Stepwise substitutions in a minibinder for an aminoglycoside acetyltransferase

The target was a bacterial aminoglycoside N(3)-acetyltransferase.

Target sequence: MALNKQDLINGFCKAGINKGDEIEVHSSLSSFGYVDGGAETVISALKEAVGDNGSIFMPALRLSPELPLTEEDKKAGITSKIKILPENRTHSAMGIIADTFRMMPDTVTGDGIFAVSGWGRNANEAGEPPVKPWYSIQAQAYEKGLIREGYIGSCKYMCFGIRDVVGLYRQALETDPPGLYGLR

Starting binder sequence: MIKLLILSNDEEFIESVLGLNKKFPIINLAKSYVFGEGDEEAIKIIEELIKEGKVKIKKTEEEIKISFKEEN

This is the structural model for those sequences.
Amino acid sequence: MALNKQDLINGFCKAGINKGDEIEVHSSLSSFGYVDGGAETVISALKEAVGDNGSIFMPALRLSPELPLTEEDKKAGITSKIKILPENRTHSAMGIIADTFRMMPDTVTGDGIFAVSGWGRNANEAGEPPVKPWYSIQAQAYEKGLIREGYIGSCKYMCFGIRDVVGLYRQALETDPPGLYGLR
Amino acid sequence: MIKLLILSNDEEFIESVLGLNKKFPIINLAKSYVFGEGDEEAIKIIEELIKEGKVKIKKTEEEIKISFKEEN
């Protein structure tokens, strides 16, 4: 079934997105199945869901998807290879919704390899995305009811407050930093 | 308050965003080390792994190559 803009707006509202919210979005367009108008329709629905006084941020890292390893790479013991992309990239590891968002004229994108793109009231105030520290704290987040889950069409969503995550992250950093990074 | 919204059925993508895969945290630590843009704790962790021989990082102008051993 094709999703339209209103279907997406309704889904974001059910996921807990409200007017005035500031949101950081990570996405896969293909997870929705068919969206009438593609990535631009998803972005338009997000903008409407947060409204004129909201903000949207998406990762804009200048990194490729993981590259295939050559036989030389394998012989050298290489297990992961990533290309550093130029500023004018049109495709990245961030997904097509994030790539499309970055290239829109009303989106502000930071400099450097670890860039973030922003739209709306606080577009220029994008900080570093919260740490992705989830290996050791995921069970706590679920137990405390911090993660809302559901579906928009065929697409799974997960939504949670960044402050809740930062709190769990700081605690893990103080007690078991290697475990936080999945190294133990 | 900023909310994090993940919209994906792709388990590898979700694990990457959430840091649930051992490989992706190591990749993020390697980026912090190569570019000097991580927090001090992340740099300390990756330096220890390099000293222990568990991670090797090779950076060129256009590529980052990482060798790491997965613990069994």

All structures and effects described here were computed, and none was measured by experiment.

The first step was I2V, in the binder's first strand, where Ile2 lay against target Glu22 and Ile162 and paired its backbone with the latter. The variant was expected to bind about as well as the parent sequence, which was kept. Valine lost Glu22 but preserved both interactions with Ile162, suggesting that isoleucine's extra carbon added little.

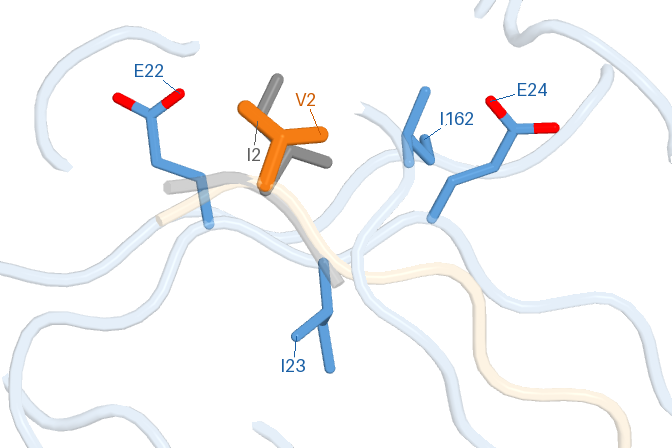
The I2V site, with the old side chain in gray, the new one in orange and target Glu22, Ile23, Glu24 and Ile162 in blue. Throughout, dashed lines are the polar contacts of just the one model drawn; the description keeps to bonds found in a majority of the models.

Farther along the strand, L5R replaced a leucine that nestled among target Phe12, Ile17, Val25 and Cys159 and made backbone hydrogen bonds to Glu24 and His26. A weaker binder was expected, and leucine stayed. Arginine could not be placed reliably, plausibly because a long, charged side chain suits this nonpolar pocket poorly.

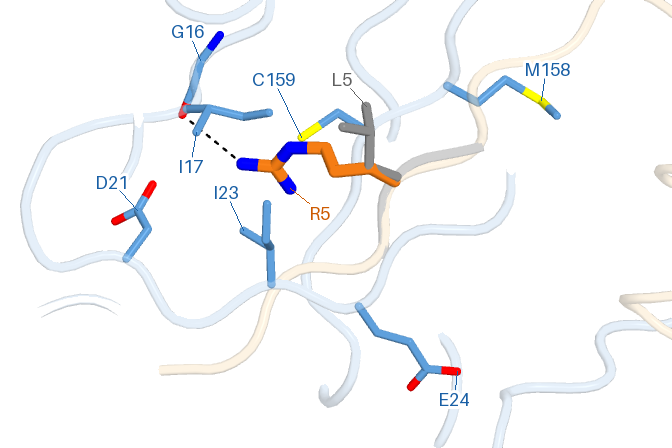
L5R beside target residues including Ile17, Asp21, Glu24 and Cys159.

F68L changed the binder's third strand, where Phe68 rested on target Thr79. Predicted binding was essentially unchanged, and the substitution was set aside. Leucine reached the same threonine, so an aromatic ring appeared unnecessary there.

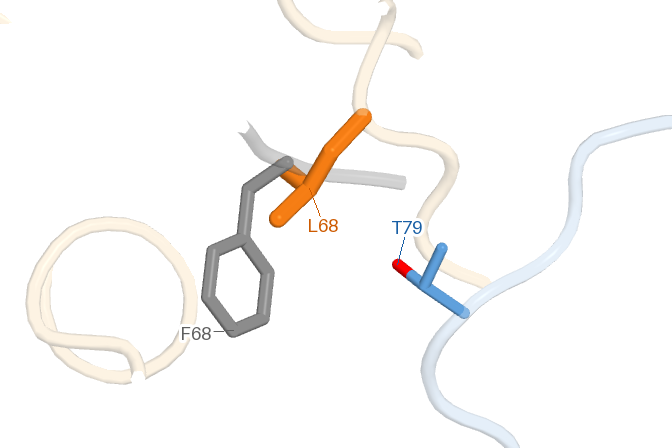
F68L next to target Thr79.

In the binder's third helix, L49M replaced a leucine touching target Leu183. This variant was expected to be neither a stronger nor a weaker binder and was not retained. Methionine kept the contact, apparently serving as an equivalent nonpolar partner.

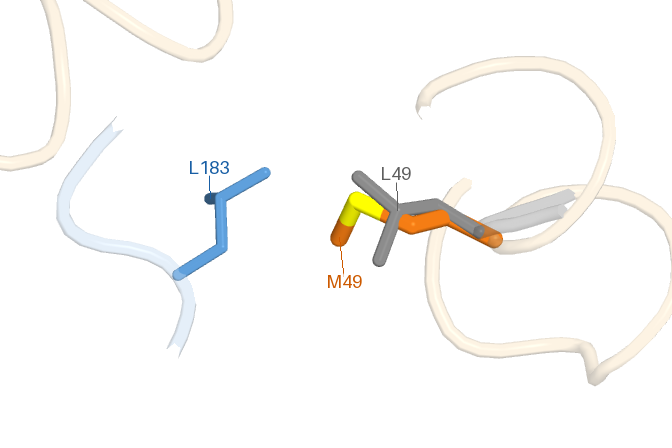
L49M next to target Leu183.

The next step combined L5P/A42E/E62I. Binder Leu5 occupied the pocket by target Phe12, Ala42 grazed target Tyr181, and Glu62 paired its backbone with target Ile84. The combination was expected to be a far weaker binder and was discarded. None of the new residues had a dependable modelled position. Proline lacks the amide hydrogen used in strand pairing, making it a likely cause, although its effect was not separated from the others.

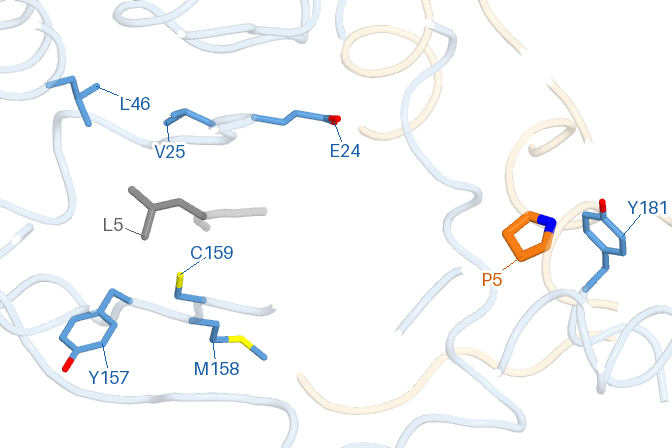
L5P overlaid on the parent's pose, with target residues including Glu24, Val25 and Cys159.

In L20I/L29F/K65E, the original Leu20 touched target Gln138 and Leu29 touched target Tyr181, while Lys65 formed a salt bridge with target Asp73 and lay along Ile78 and Lys81. Expected binding stayed about level, so the parent sequence stood. The binder shifted: Ile20 met target Tyr135, Phe29 found no consistent partner, and Glu65 lost the salt bridge while contacting target Leu67 and Lys81. New contacts, including those of binder Ile27 with target Leu63 and Ile82, may have offset the losses.

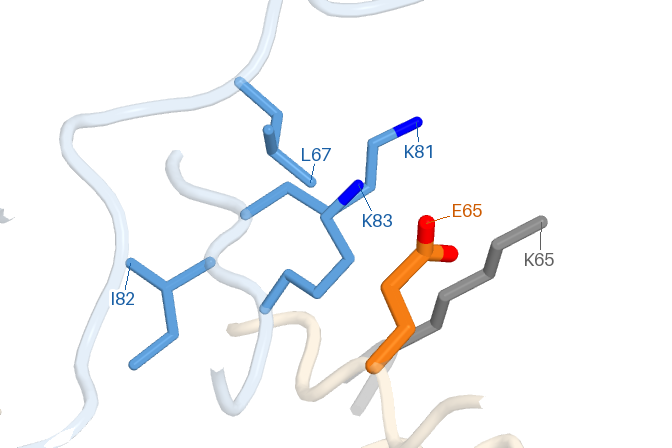
K65E with the parent overlaid on the new pose, near target Leu67, Lys81, Ile82 and Lys83.

I64V shortened a third-strand residue that paired its backbone with target Ile82 and leaned on Ile84. No appreciable change in binding was predicted, and isoleucine was kept. Valine maintained both interactions, as seemed reasonable for another beta-branched residue suited to strands.

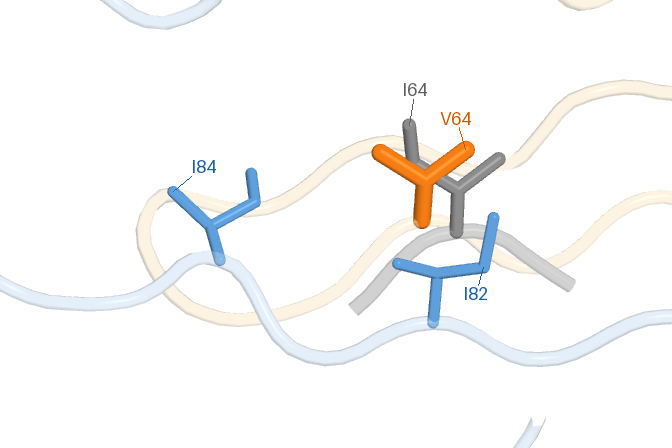
I64V beside target Ile82 and Ile84.

P25N altered the binder's second helix, where Pro25 sat against target Tyr181. The variant was expected to be a stronger binder and became the parent sequence. Asn25 preserved the packing and added a hydrogen bond to the backbone of Tyr181. That bond, which a proline side chain cannot make, probably helped, and removing proline may also have eased helix formation.

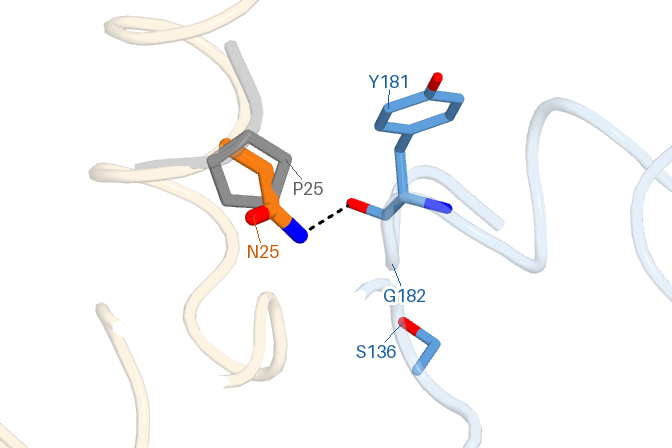
P25N with target Ser136, Tyr181 and Gly182.

E62F changed a binder loop residue whose backbone bonded to target Ile84. With predicted binding much the same, the substitution was not adopted. Phenylalanine made only the same backbone bond, suggesting that the side chain mattered little.

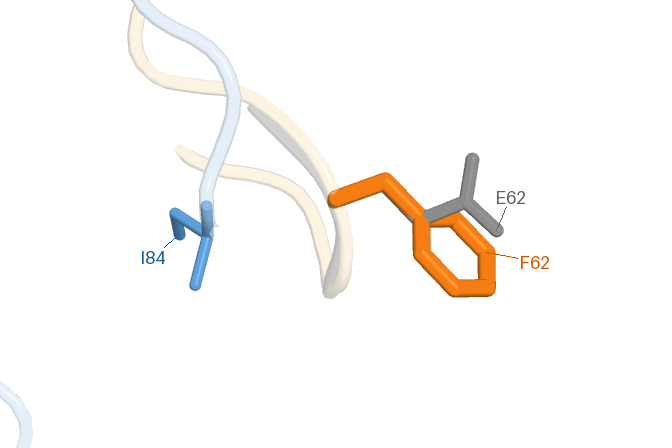
E62F beside target Ile84.

E11Q/L18G/D39Y followed. Binder Glu11 formed a salt bridge with target Lys156. Leu18 touched target Gln138, Met158 and Phe160 and bonded to the backbone of Ser136, while binder Asp39 hydrogen-bonded to target Tyr169 and Tyr181. The variant was expected to be a comparable binder and was not carried forward. Gln11 had no lasting contact, Gly18 paired with the backbone of target Tyr135, and Tyr39 rested on target Tyr169. New packing by binder Leu4 and Ile6 may have compensated for the lost interactions.

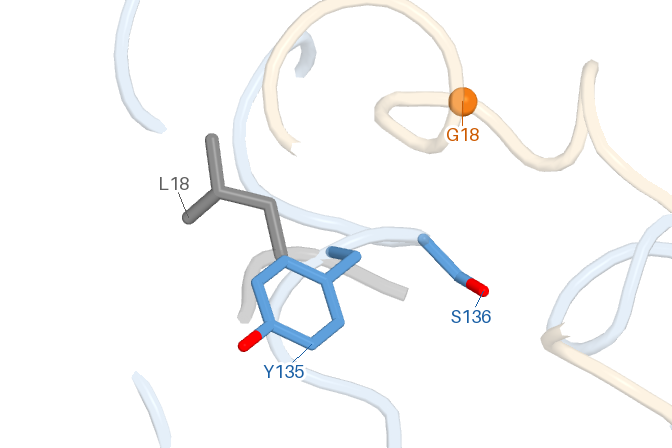
L18G with the parent overlaid on the new pose, near target Tyr135 and Ser136.

Back in the first strand, L7A replaced a leucine that contacted target Phe12, Ser27, Phe32 and Tyr157 and made backbone bonds to His26 and Ser28. A stronger binder was expected, and Ala7 entered the parent sequence. Alanine kept the backbone bonds but packed only against Phe32. Elsewhere, binder Ser8 gained a hydrogen bond to target Ser28, and binder Leu18 gained packing and a backbone bond with target Trp134. The smaller side chain may have let these segments settle more favorably.

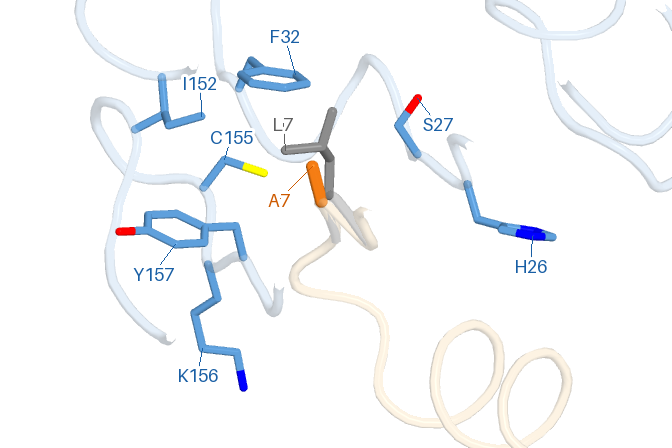
L7A among target residues including His26, Ser27, Phe32 and Tyr157.

The next step was I2Y/L4F/I27V. Ile2 touched target Glu22, Ile23 and Ile162, Leu4 touched target His26 and Phe160, and Ile27, in the second helix, touched target Ser80. Together the substitutions were expected to give a stronger binder, and all three joined the parent sequence. Tyr2 retained Glu22 and Ile162, Phe4 extended its packing to target Glu24, and both kept their backbone pairing, whereas Val27 made only glancing contact. Broader aromatic packing may have helped, as may a new backbone bond from binder Gly19 to target Trp134, but no single substitution could be credited.

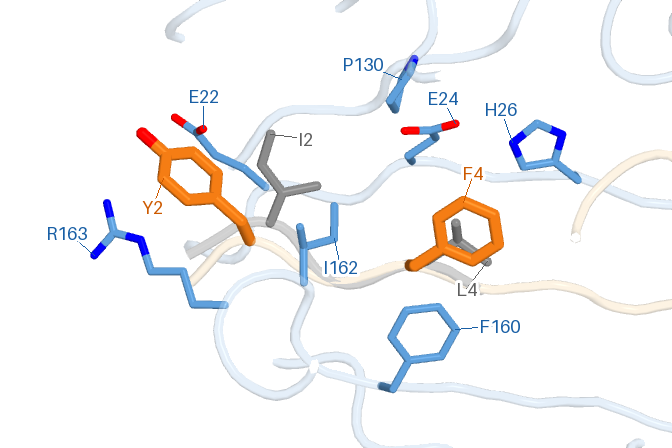
L4F and I2Y with target residues including Glu22, Glu24, His26, Phe160 and Ile162.

F4T/E37S/I64G changed Phe4, which covered target Glu24, His26 and Phe160, along with Glu37, a loop residue against target Phe114, and Ile64, the strand partner of target Ile82 and Ile84. The result was expected to be a far weaker binder and was dropped. Thr4 held only Phe160, Ser37 still touched Phe114, and Gly64 lost both its backbone bond and its packing. Stripping side-chain bulk from two strands at once probably loosened the interface, though the individual effects were unresolved.

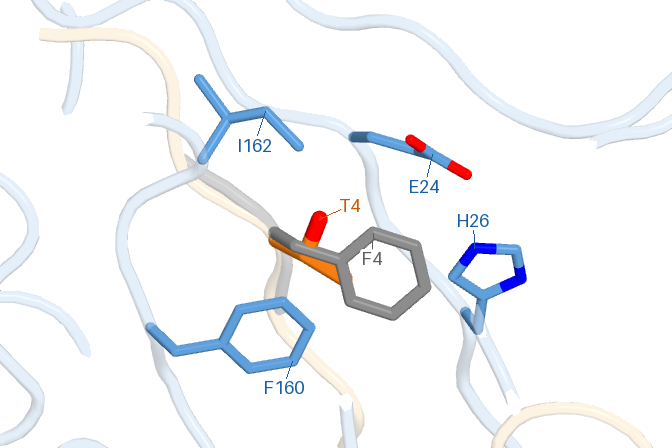
F4T with target Glu24, His26, Phe160 and Ile162.

F4H changed only the ring lying over target Glu24, His26 and Phe160. This variant was expected to be a weaker binder, so Phe4 remained. Histidine kept those partners, reached target Ile162 and hydrogen-bonded to His26, but binder Ser8, Phe13 and Val17 each lost a contact. Those losses and the cost of burying a more polar ring may have outweighed the new bond.

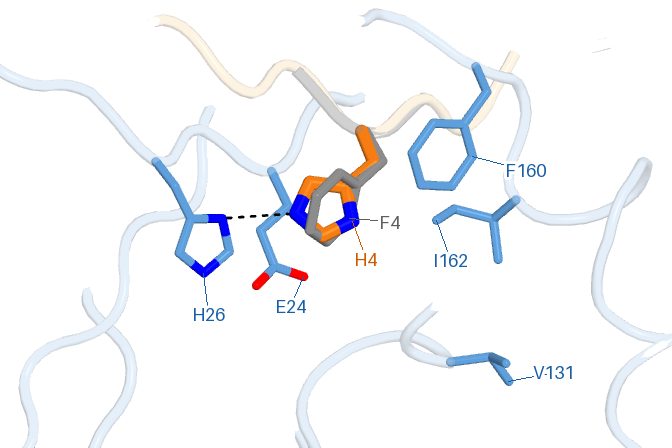
F4H with target Glu24, His26, Val131, Phe160 and Ile162.

N21G removed the side chain of a binder loop residue that only brushed target Tyr135. The expectation was a weaker binder, and asparagine was retained. Gly21 brushed the same residue, so its own contacts did not explain the result. Nearby Gly19 lost its backbone bond to target Tyr135, perhaps because the loop became more flexible.

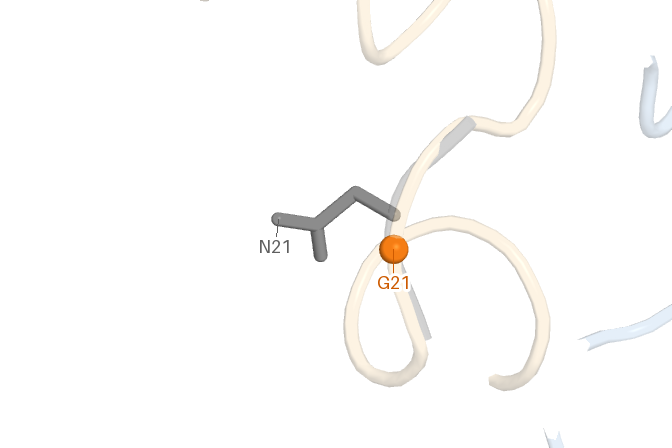
The N21G site, with no target residue near enough to be drawn.

The best design overall carried I2Y/L4F/L7A/P25N/I27V. Its interface was predicted with confidence, and it was expected to be a far stronger binder than the starting design.

Final binder sequence: MYKFLIASNDEEFIESVLGLNKKFNIVNLAKSYVFGEGDEEAIKIIEELIKEGKVKIKKTEEEIKISFKEEN

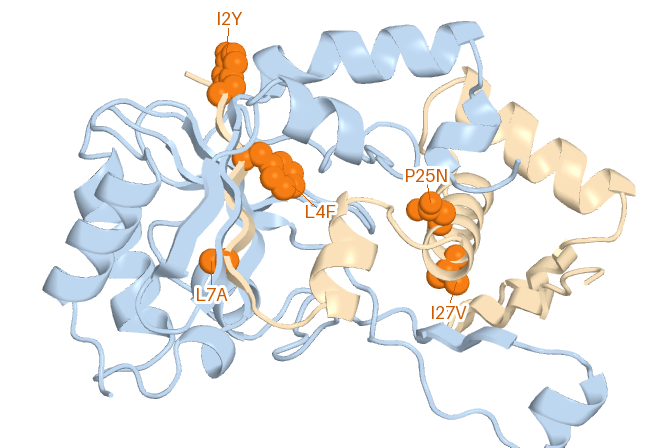
The whole final complex, with the target in pale blue, the binder in pale orange and the substituted side chains as orange spheres.

The predictions favored a binder whose first strand, at positions 2 to 8, paired with target Glu22 to Ser28 on one side and Lys156 to Ile162 on the other. Along that strand they favored nonpolar leucine at position 5, small alanine at position 7 and phenylalanine over histidine at position 4, while position 2 accepted aliphatic or aromatic side chains. A second anchor, at binder positions 62 to 68, followed target Thr79 to Ile84. It accepted isoleucine or valine at position 64 and tolerated changes at positions 62 and 68.

Between these anchors, the predictions favored asparagine at binder position 25, bonding to the backbone of target Tyr181, and a loop paired with target Trp134 and Tyr135. They argued against arginine at position 5 and glycine at position 21. Proline at position 5, threonine at position 4 and glycine at position 64 also appeared best avoided, although each was tested only alongside other substitutions.